Designing a minibinder for a bacterial DUF1844 protein

The target is a bacterial DUF1844 domain-containing protein.

Target sequence: MSENNQKSEALFMQLVLTFQMAAWQQMGKIKNPLTDKVERDLYQAQYSIDILEMLRSKTAGNLNDNEKQFLNKILSELQLNYIDEMSKEKKEREQKKETVKEEQGAEVKEEEKETAVKEKDEKNQEEKPKKSQKTGGEKSRRKSSKK

Starting binder: QKDKEKEALDLIEKLMKRFPDDPFLQYLARFLMSVIIKSAKKEADDDDDDDDFDEDEEEFFDEIIEDFIEPFKALIKVYEKENQ

In silico complex, binder last:
Amino acid sequence: MSENNQKSEALFMQLVLTFQMAAWQQMGKIKNPLTDKVERDLYQAQYSIDILEMLRSKTAGNLNDNEKQFLNKILSELQLNYIDEMSKEKKEREQKKETVKEEQGAEVKEEEKETAVKEKDEKNQEEKPKKSQKTGGEKSRRKSSKK
Amino acid sequence: QKDKEKEALDLIEKLMKRFPDDPFLQYLARFLMSVIIKSAKKEADDDDDDDDFDEDEEEFFDEIIEDFIEPFKALIKVYEKENQ
Repeated sequence: MSENNQKSEALFMQLVLTFQMAAWQQMGKIKNPLTDKVERDLYQAQYSIDILEMLRSKTAGNLNDNEKQFLNKILSELQLNYIDEMSKEKKEREQKKETVKEEQGAEVKEEEKETAVKEKDEKNQEEKPKKSQKTGGEKSRRKSSKK
Repeated sequence: QKDKEKEALDLIEKLMKRFPDDPFLQYLARFLMSVIIKSAKKEADDDDDDDDFDEDEEEFFDEIIEDFIEPFKALIKVYEKENQ
């Protein structure tokens, strides 16, 4: 019936609004209305966006045009702004690292290379199926702080 | 812009009066109220030198306010019929 479809549509849009506003707040674009502060937690923002993406996937083929257009518009805006906020946060971290690096001076570059090579030689024979995949990335990540 | 903010405020009032204990509507109403207050504050300031920056924020808040209007209207219409 038309009334049941209107109720379902209204409830669907309320659900989408809930996670949209949570995501905006978690990106720091609007205040948290409970604390009255601008707070930023991009991991929670991604979670809110993931919920909306899951909702779109599970409802595919069952949304009317209004519901589909609303959800698609909201997701596109959230995803674009999430990427932008991630870039801003990364730049903020790099600027802080640059300030700290300026104050410290630097120098123990060659020992870190030798340590990484030694670890690689011993583990290559027996650990390759397991360890070569995981998080040896710390060997690589430290090069940026020692250059 | 002021017409949309007034319409959104009327919708908030109706929804909060109708569903005073609904946590999702209270949550959404608080967000919308916060956005409207921030938008109204920017209009009341002496505007001036940073037009591009202020226009981007105003447009963002306007789009948020617009996103609420149709869903809130639909909610009110559905629940007014159920009470009648």

All structures here are computed, and the effect of each substitution is inferred from those predictions rather than measured.

1. If the binder carried p.Glu63Ser, replacing a helix 3 glutamate that lies near the target's Glu77, would predicted binding get stronger? Yes, it would, and the substitution is kept. Ser63 only grazes Glu77, and the gain probably comes from removing repulsion between two negative charges.

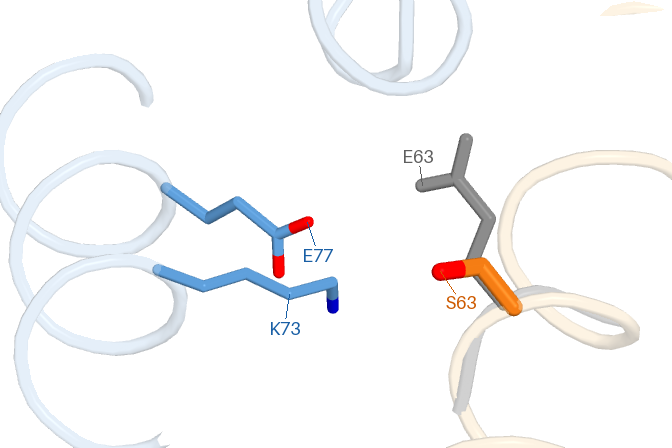
The binder's p.Glu63Ser near target Lys73 and Glu77, with the old binder laid onto the new pose, the old side chain gray, the new one orange and target residues blue. Here and below, any dashes link polar atoms that lie close in one sampled model; only those that persist from model to model count as bonds in the text.

2. Binder Leu25, in helix 2, brushes the target's Gln14, while Asp54 has no steady target contact. Should p.Leu25Gln with p.Asp54Leu go into the affinity-maturation round? No; the pair is predicted to undermine binding. Gln25 still brushes Gln14 and Leu54 makes no lasting contact, but binder Ala74 loses target Ala10, and binder Tyr27 trades target Thr18 for Leu34. Neither substitution can be singled out.

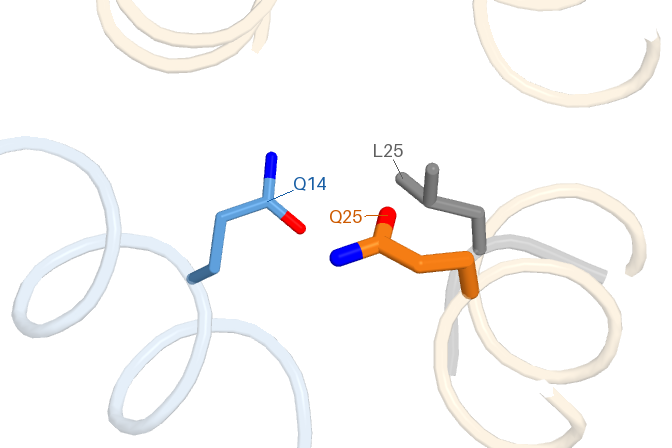
The binder's p.Leu25Gln beside target Gln14.

3. Before I order p.Arg30Gln, at a helix 2 position resting on the target's Pro33, does it hurt predicted binding? No, it is essentially neutral and is left out. Glutamine rests on Pro33 too, so this loop contact seems not to need a positive charge.

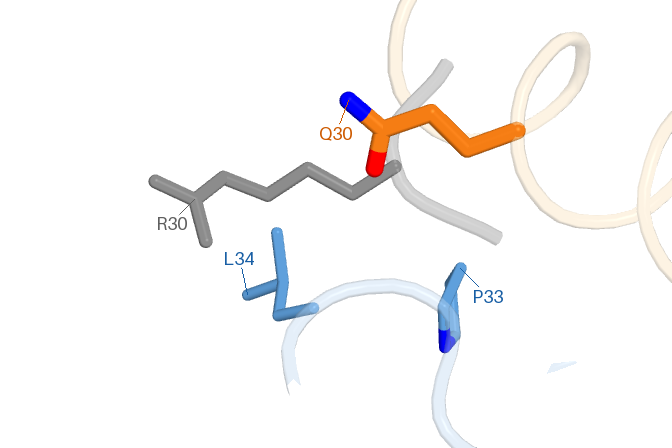
The binder's p.Arg30Gln with target Pro33 and Leu34.

4. Binder Asp54 has no steady partner, whereas Asp67, in helix 3, hydrogen-bonds to target Gln20, forms a salt bridge with Lys73 and lies near the like-charged Glu77. How should p.Asp54Glu with p.Asp67Glu rank against the best design so far? Below it in predicted binding. Glu54 finds no partner either, and Glu67 keeps the hydrogen bond and the repulsion but loses the salt bridge. The longer side chain may fit poorly, though this variant cannot separate the two substitutions.

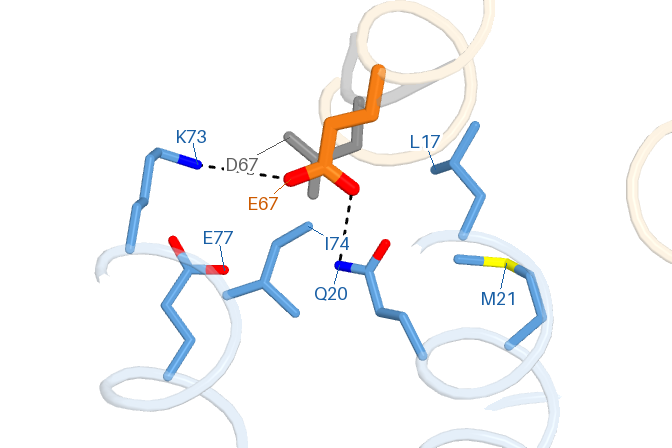
The binder's p.Asp67Glu among target residues including Gln20, Lys73 and Glu77.

5. Would p.Val35Met, where the binder's helix 2 meets the target's Ile30, strengthen predicted binding? No, it would weaken it sharply. Methionine still lies against Ile30, so the contacts do not explain the drop. The site may suit only a compact side chain.

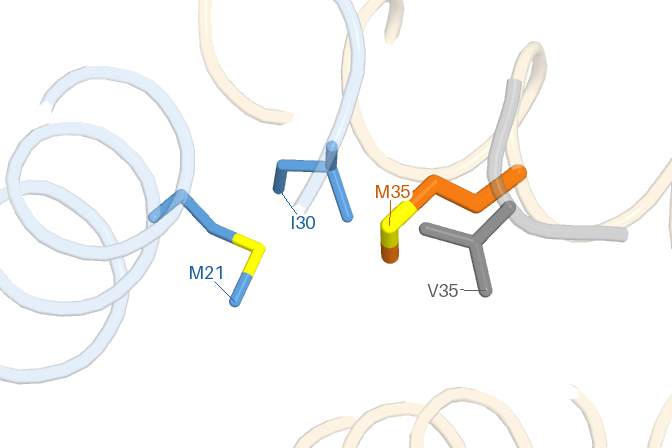
The binder's p.Val35Met with target Met21 and Ile30.

6. Binder Asp52 makes no steady contact, and Val78, late in helix 3, sits against the target's Gln6 and Lys7. Should p.Asp52Gln with p.Val78Glu go forward? No; predicted binding falls severely. The binder can no longer be placed reliably, so no new contacts can be read. Putting a charge in place of a packed valine is a plausible cause, but it is not isolated.

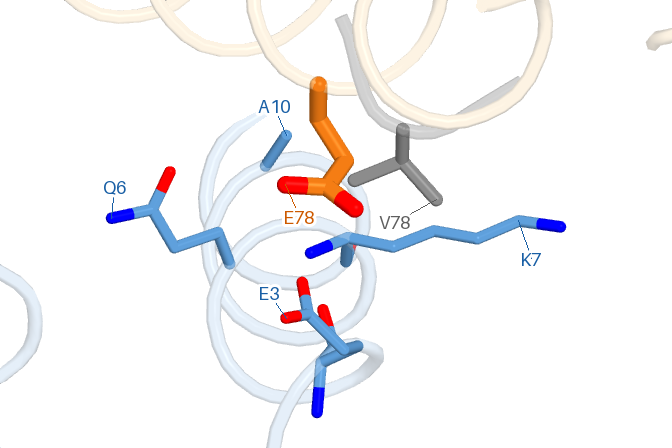
The binder's p.Val78Glu near target Glu3, Gln6, Lys7 and Ala10.

7. Does p.Ser34Asp, replacing a helix 2 serine that just reaches the target's Lys31, hurt predicted binding? No, it makes little difference and is not adopted. Aspartate sits more closely against Lys31, but forms no salt bridge despite the opposite charges.

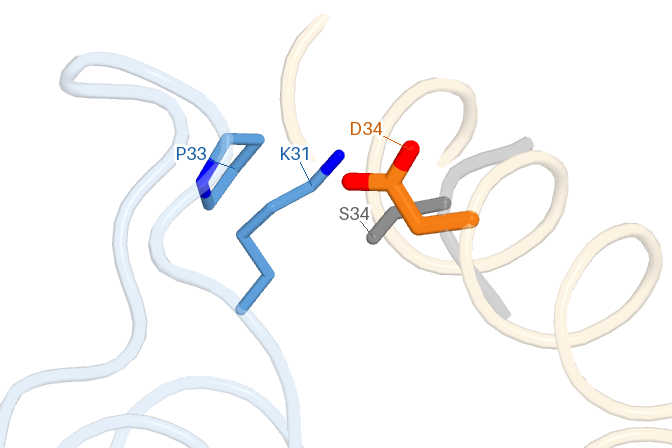
The binder's p.Ser34Asp with target Lys31 and Pro33.

8. Where should p.Ala74Val rank, given that this helix 3 alanine nestles against the target's Ala10? Below the best design so far in predicted binding. Valine touches target Gln6 as well as Ala10, but the binder shifts. The helices probably approach too closely here for a branched side chain.

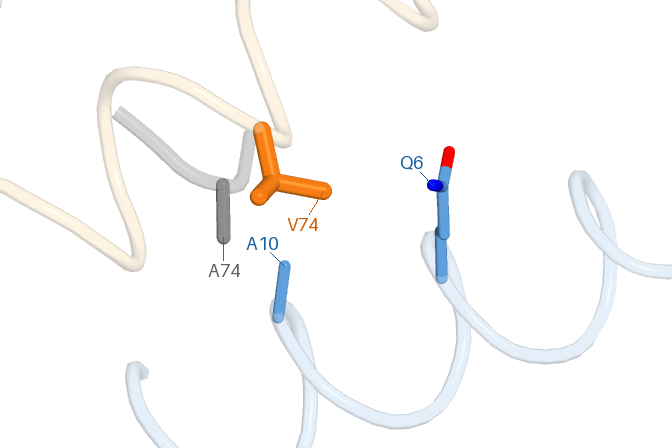
The binder's p.Ala74Val with target Gln6 and Ala10.

9. If the binder carried p.Asp67Glu alone, at the position bonded to target Gln20 and Lys73 and close to Glu77, would predicted binding get stronger? No, it would get much weaker. Glu67 keeps all these interactions, while binder Ala74 loses target Ala10. Both variants with Glu67 fare worse, with or without the salt bridge, which suggests that the extra length itself is unwelcome.

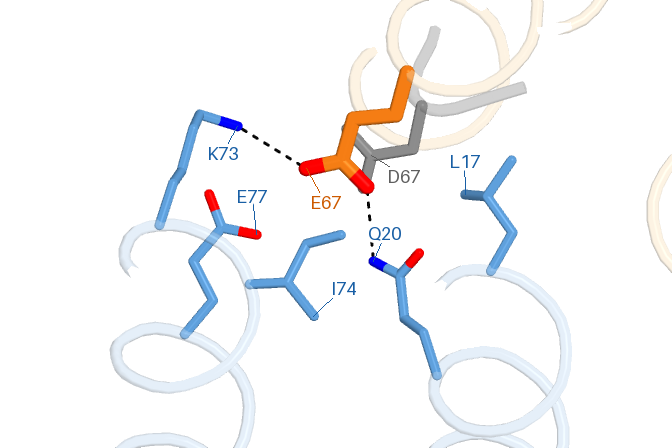
The binder's p.Asp67Glu near target Gln20, Lys73 and Glu77.

10. Binder Pro71, within helix 3, lies against the target's Met13, Leu17 and Phe70. Should p.Pro71Gly go into the next round? Yes; it is predicted to boost binding and is carried forward. Glycine gives up that packing, but its backbone hydrogen-bonds to target Gln14. Binder Tyr27 and Leu28 gain contact with target Met21, while some other contacts lapse. Unlike proline, glycine has a backbone NH, and its small size may let the helix settle closer.

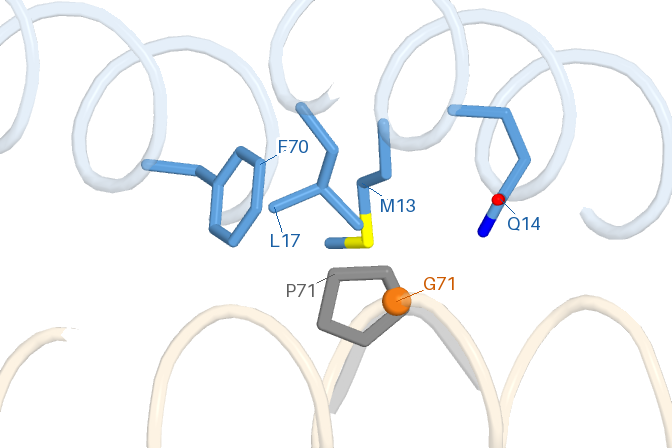
The binder's p.Pro71Gly with target Met13, Gln14, Leu17 and Phe70.

11. In helix 3, binder Phe68 leans on target Leu17, and Leu75 on target Gln14. Before I order p.Phe68Val with p.Leu75Ala, do they hurt predicted binding? Yes, it suffers. Val68 hardly reaches Leu17, Ala75 only skims target Ala10, and the binder shifts, with its Phe31 losing target Trp24 and Gln25. Lost hydrophobic bulk is a likely cause, though the share of each substitution is unknown.

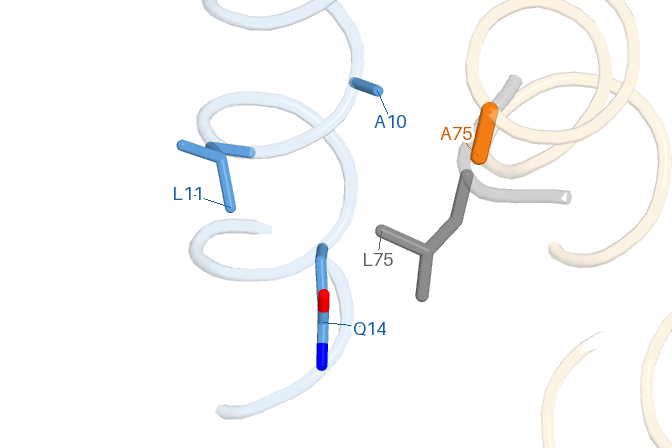
The binder's p.Leu75Ala near target Ala10, Leu11 and Gln14.

12. Binder Lys38, in helix 2, grazes target Lys29, and binder Glu70, in helix 3, lies on target Met13 and Phe70. How should p.Lys38Gln with p.Glu70Lys rank? Above the best design so far in predicted binding, so both are kept. Gln38 settles against target Ile30 and Lys31, Lys70 retains target Phe70, and binder Lys81 gains a hydrogen bond to target Gln6. Removing a positive charge beside a lysine-rich loop may help, but neither substitution is tested alone.

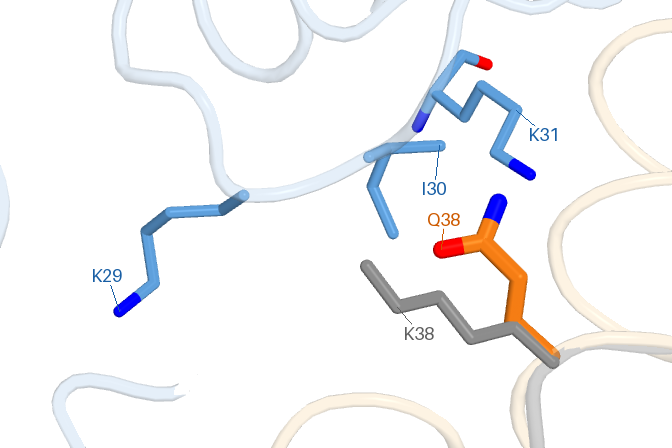
The binder's p.Lys38Gln by target Lys29, Ile30 and Lys31, with the old binder laid onto the new pose.

13. Binder Val35 contacts the target's Ile30, and Glu59 has no steady partner. Would p.Val35Phe with p.Glu59Asn strengthen predicted binding? No, it would weaken it greatly. Phe35 still meets Ile30 and Asn59 remains unpaired, but binder Tyr27 loses target Met21, Pro33 and its hydrogen bond to Asn32. The result echoes p.Val35Met and hints again at crowding, although p.Glu59Asn could contribute.

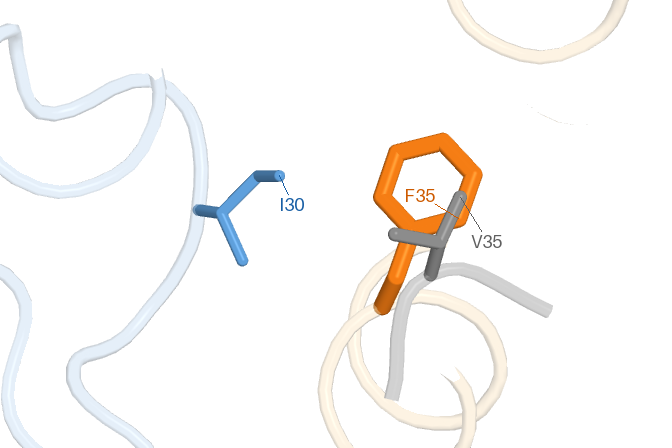
The binder's p.Val35Phe against target Ile30.

14. Should p.Leu75Glu, replacing a leucine that covers target Ala10 and Gln14, join the next round? It is optional; predicted binding seems unaffected, and leucine stays. Glutamate only brushes both residues. Binder Tyr27 loses contacts while Asp67 regains its hydrogen bond to target Gln20, so small changes may cancel out. A large hydrophobic side chain appears dispensable at position 75.

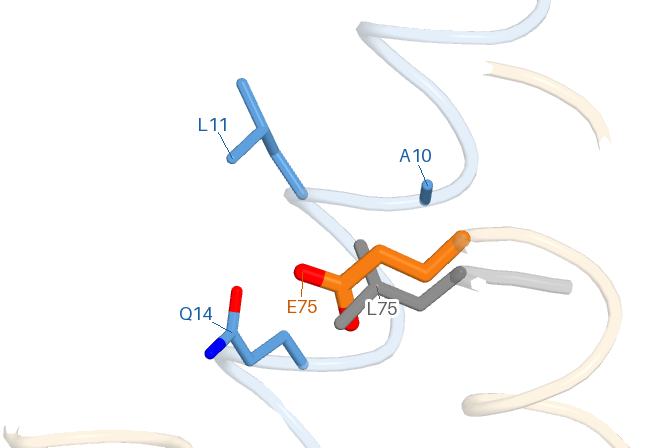
The binder's p.Leu75Glu with target Ala10, Leu11 and Gln14.

15. Does p.Lys70Met, at the binder lysine resting on the target's Phe70, hurt predicted binding? No, it is about neutral, and lysine is retained. Methionine touches target Met13 as well as Phe70. Either long side chain seems adequate, so the positive charge is probably not essential.

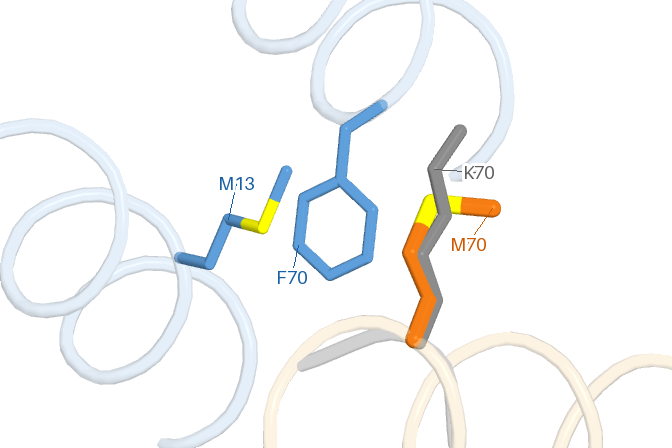
The binder's p.Lys70Met with target Met13 and Phe70.

16. How should p.Tyr79Pro rank, given that this helix 3 tyrosine has no steady target contact? Level with the best design so far in predicted binding, and it is not taken up. Pro79 meets target Glu3, while binder Tyr27 trades several contacts for target Thr18. Proline usually disrupts helices, but may be tolerated this near the chain's end.

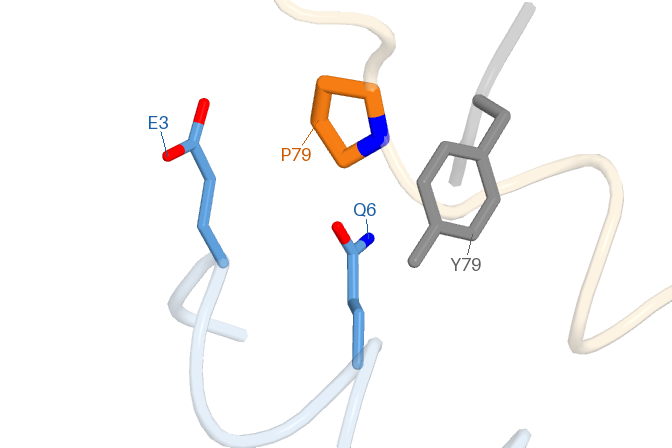
The binder's p.Tyr79Pro near target Glu3 and Gln6, with the old binder laid onto the new pose.

17. If the binder carried p.Lys81Arg, where lysine hydrogen-bonds to the target's Gln6, would predicted binding get stronger? No, it would stay about the same, so lysine remains. Arginine makes the same bond, and either long donor appears to serve.

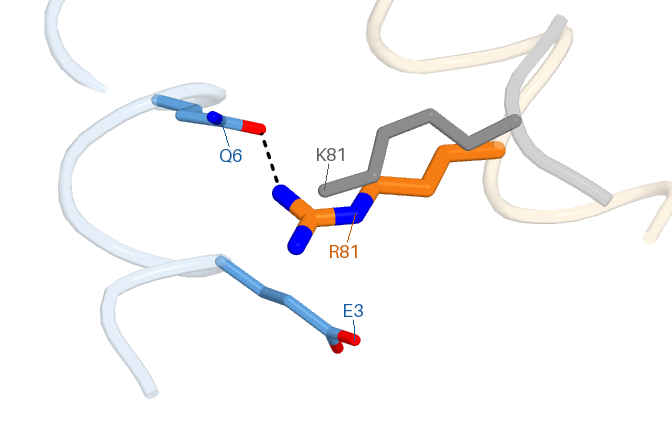
The binder's p.Lys81Arg with target Glu3 and Gln6.

18. In helix 2, binder Phe24 lies on target Thr18, and Ser34 skims target Ile30, Lys31 and Pro33. Should p.Phe24Ile with p.Ser34Thr go forward? Yes; the pair is predicted to improve binding and is kept. Ile24 lightly touches target Gln14 and Thr18, and Thr34 keeps serine's slight contacts. The contacts do not explain the gain, and neither substitution can claim it alone.

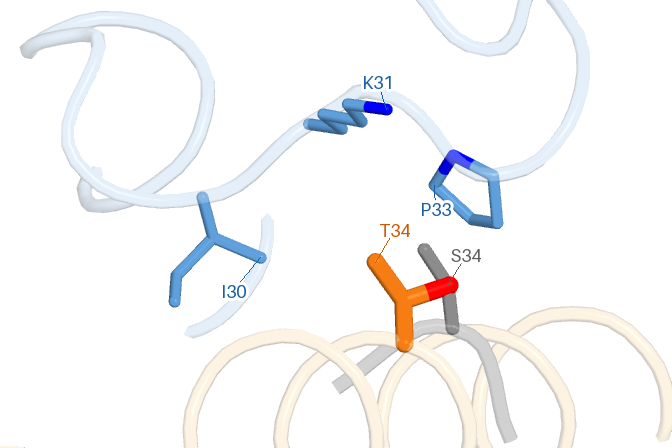
The binder's p.Ser34Thr with target Ile30, Lys31 and Pro33.

The best design overall carries p.Phe24Ile, p.Ser34Thr, p.Lys38Gln, p.Glu63Ser, p.Glu70Lys and p.Pro71Gly. It is predicted to bind far better than the starting binder, with a confidently modelled interface.

Final binder: QKDKEKEALDLIEKLMKRFPDDPILQYLARFLMTVIIQSAKKEADDDDDDDDFDEDEEEFFDSIIEDFIKGFKALIKVYEKENQ

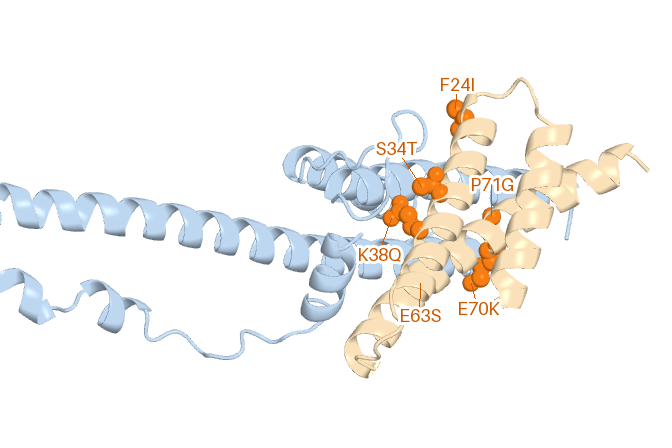
The final complex, with the target pale blue, the binder pale orange and side chains that differ from the start as orange spheres.

What does this target want from a binder? The predictions favor aromatic and other hydrophobic side chains at binder positions 27, 28, 31, 60, 61, 64, 68 and 72, covering target Leu17, Met21, Trp24 and the loop around Ile30, though most of these positions are not varied here. They favor small residues where space seems tight: valine at binder position 35, glycine at 71 and alanine at 74, with Val78 retained against target Gln6 and Lys7.

Among the polar contacts, the predictions favor the short binder Asp67, paired with target Lys73, and neutral Ser63, which in the final model hydrogen-bonds to target Lys73 and Glu77. Binder Gln38 bonds to the backbone of target Lys31, and Lys81 to target Gln6. Binder positions 30, 34, 70, 75, 79 and 81 tolerate the alternatives tried. The predictions argue against added bulk at 35 or 74, glutamate at 63 or 67 and, less certainly, a charge at 78 or shrinking 68 and 75 together.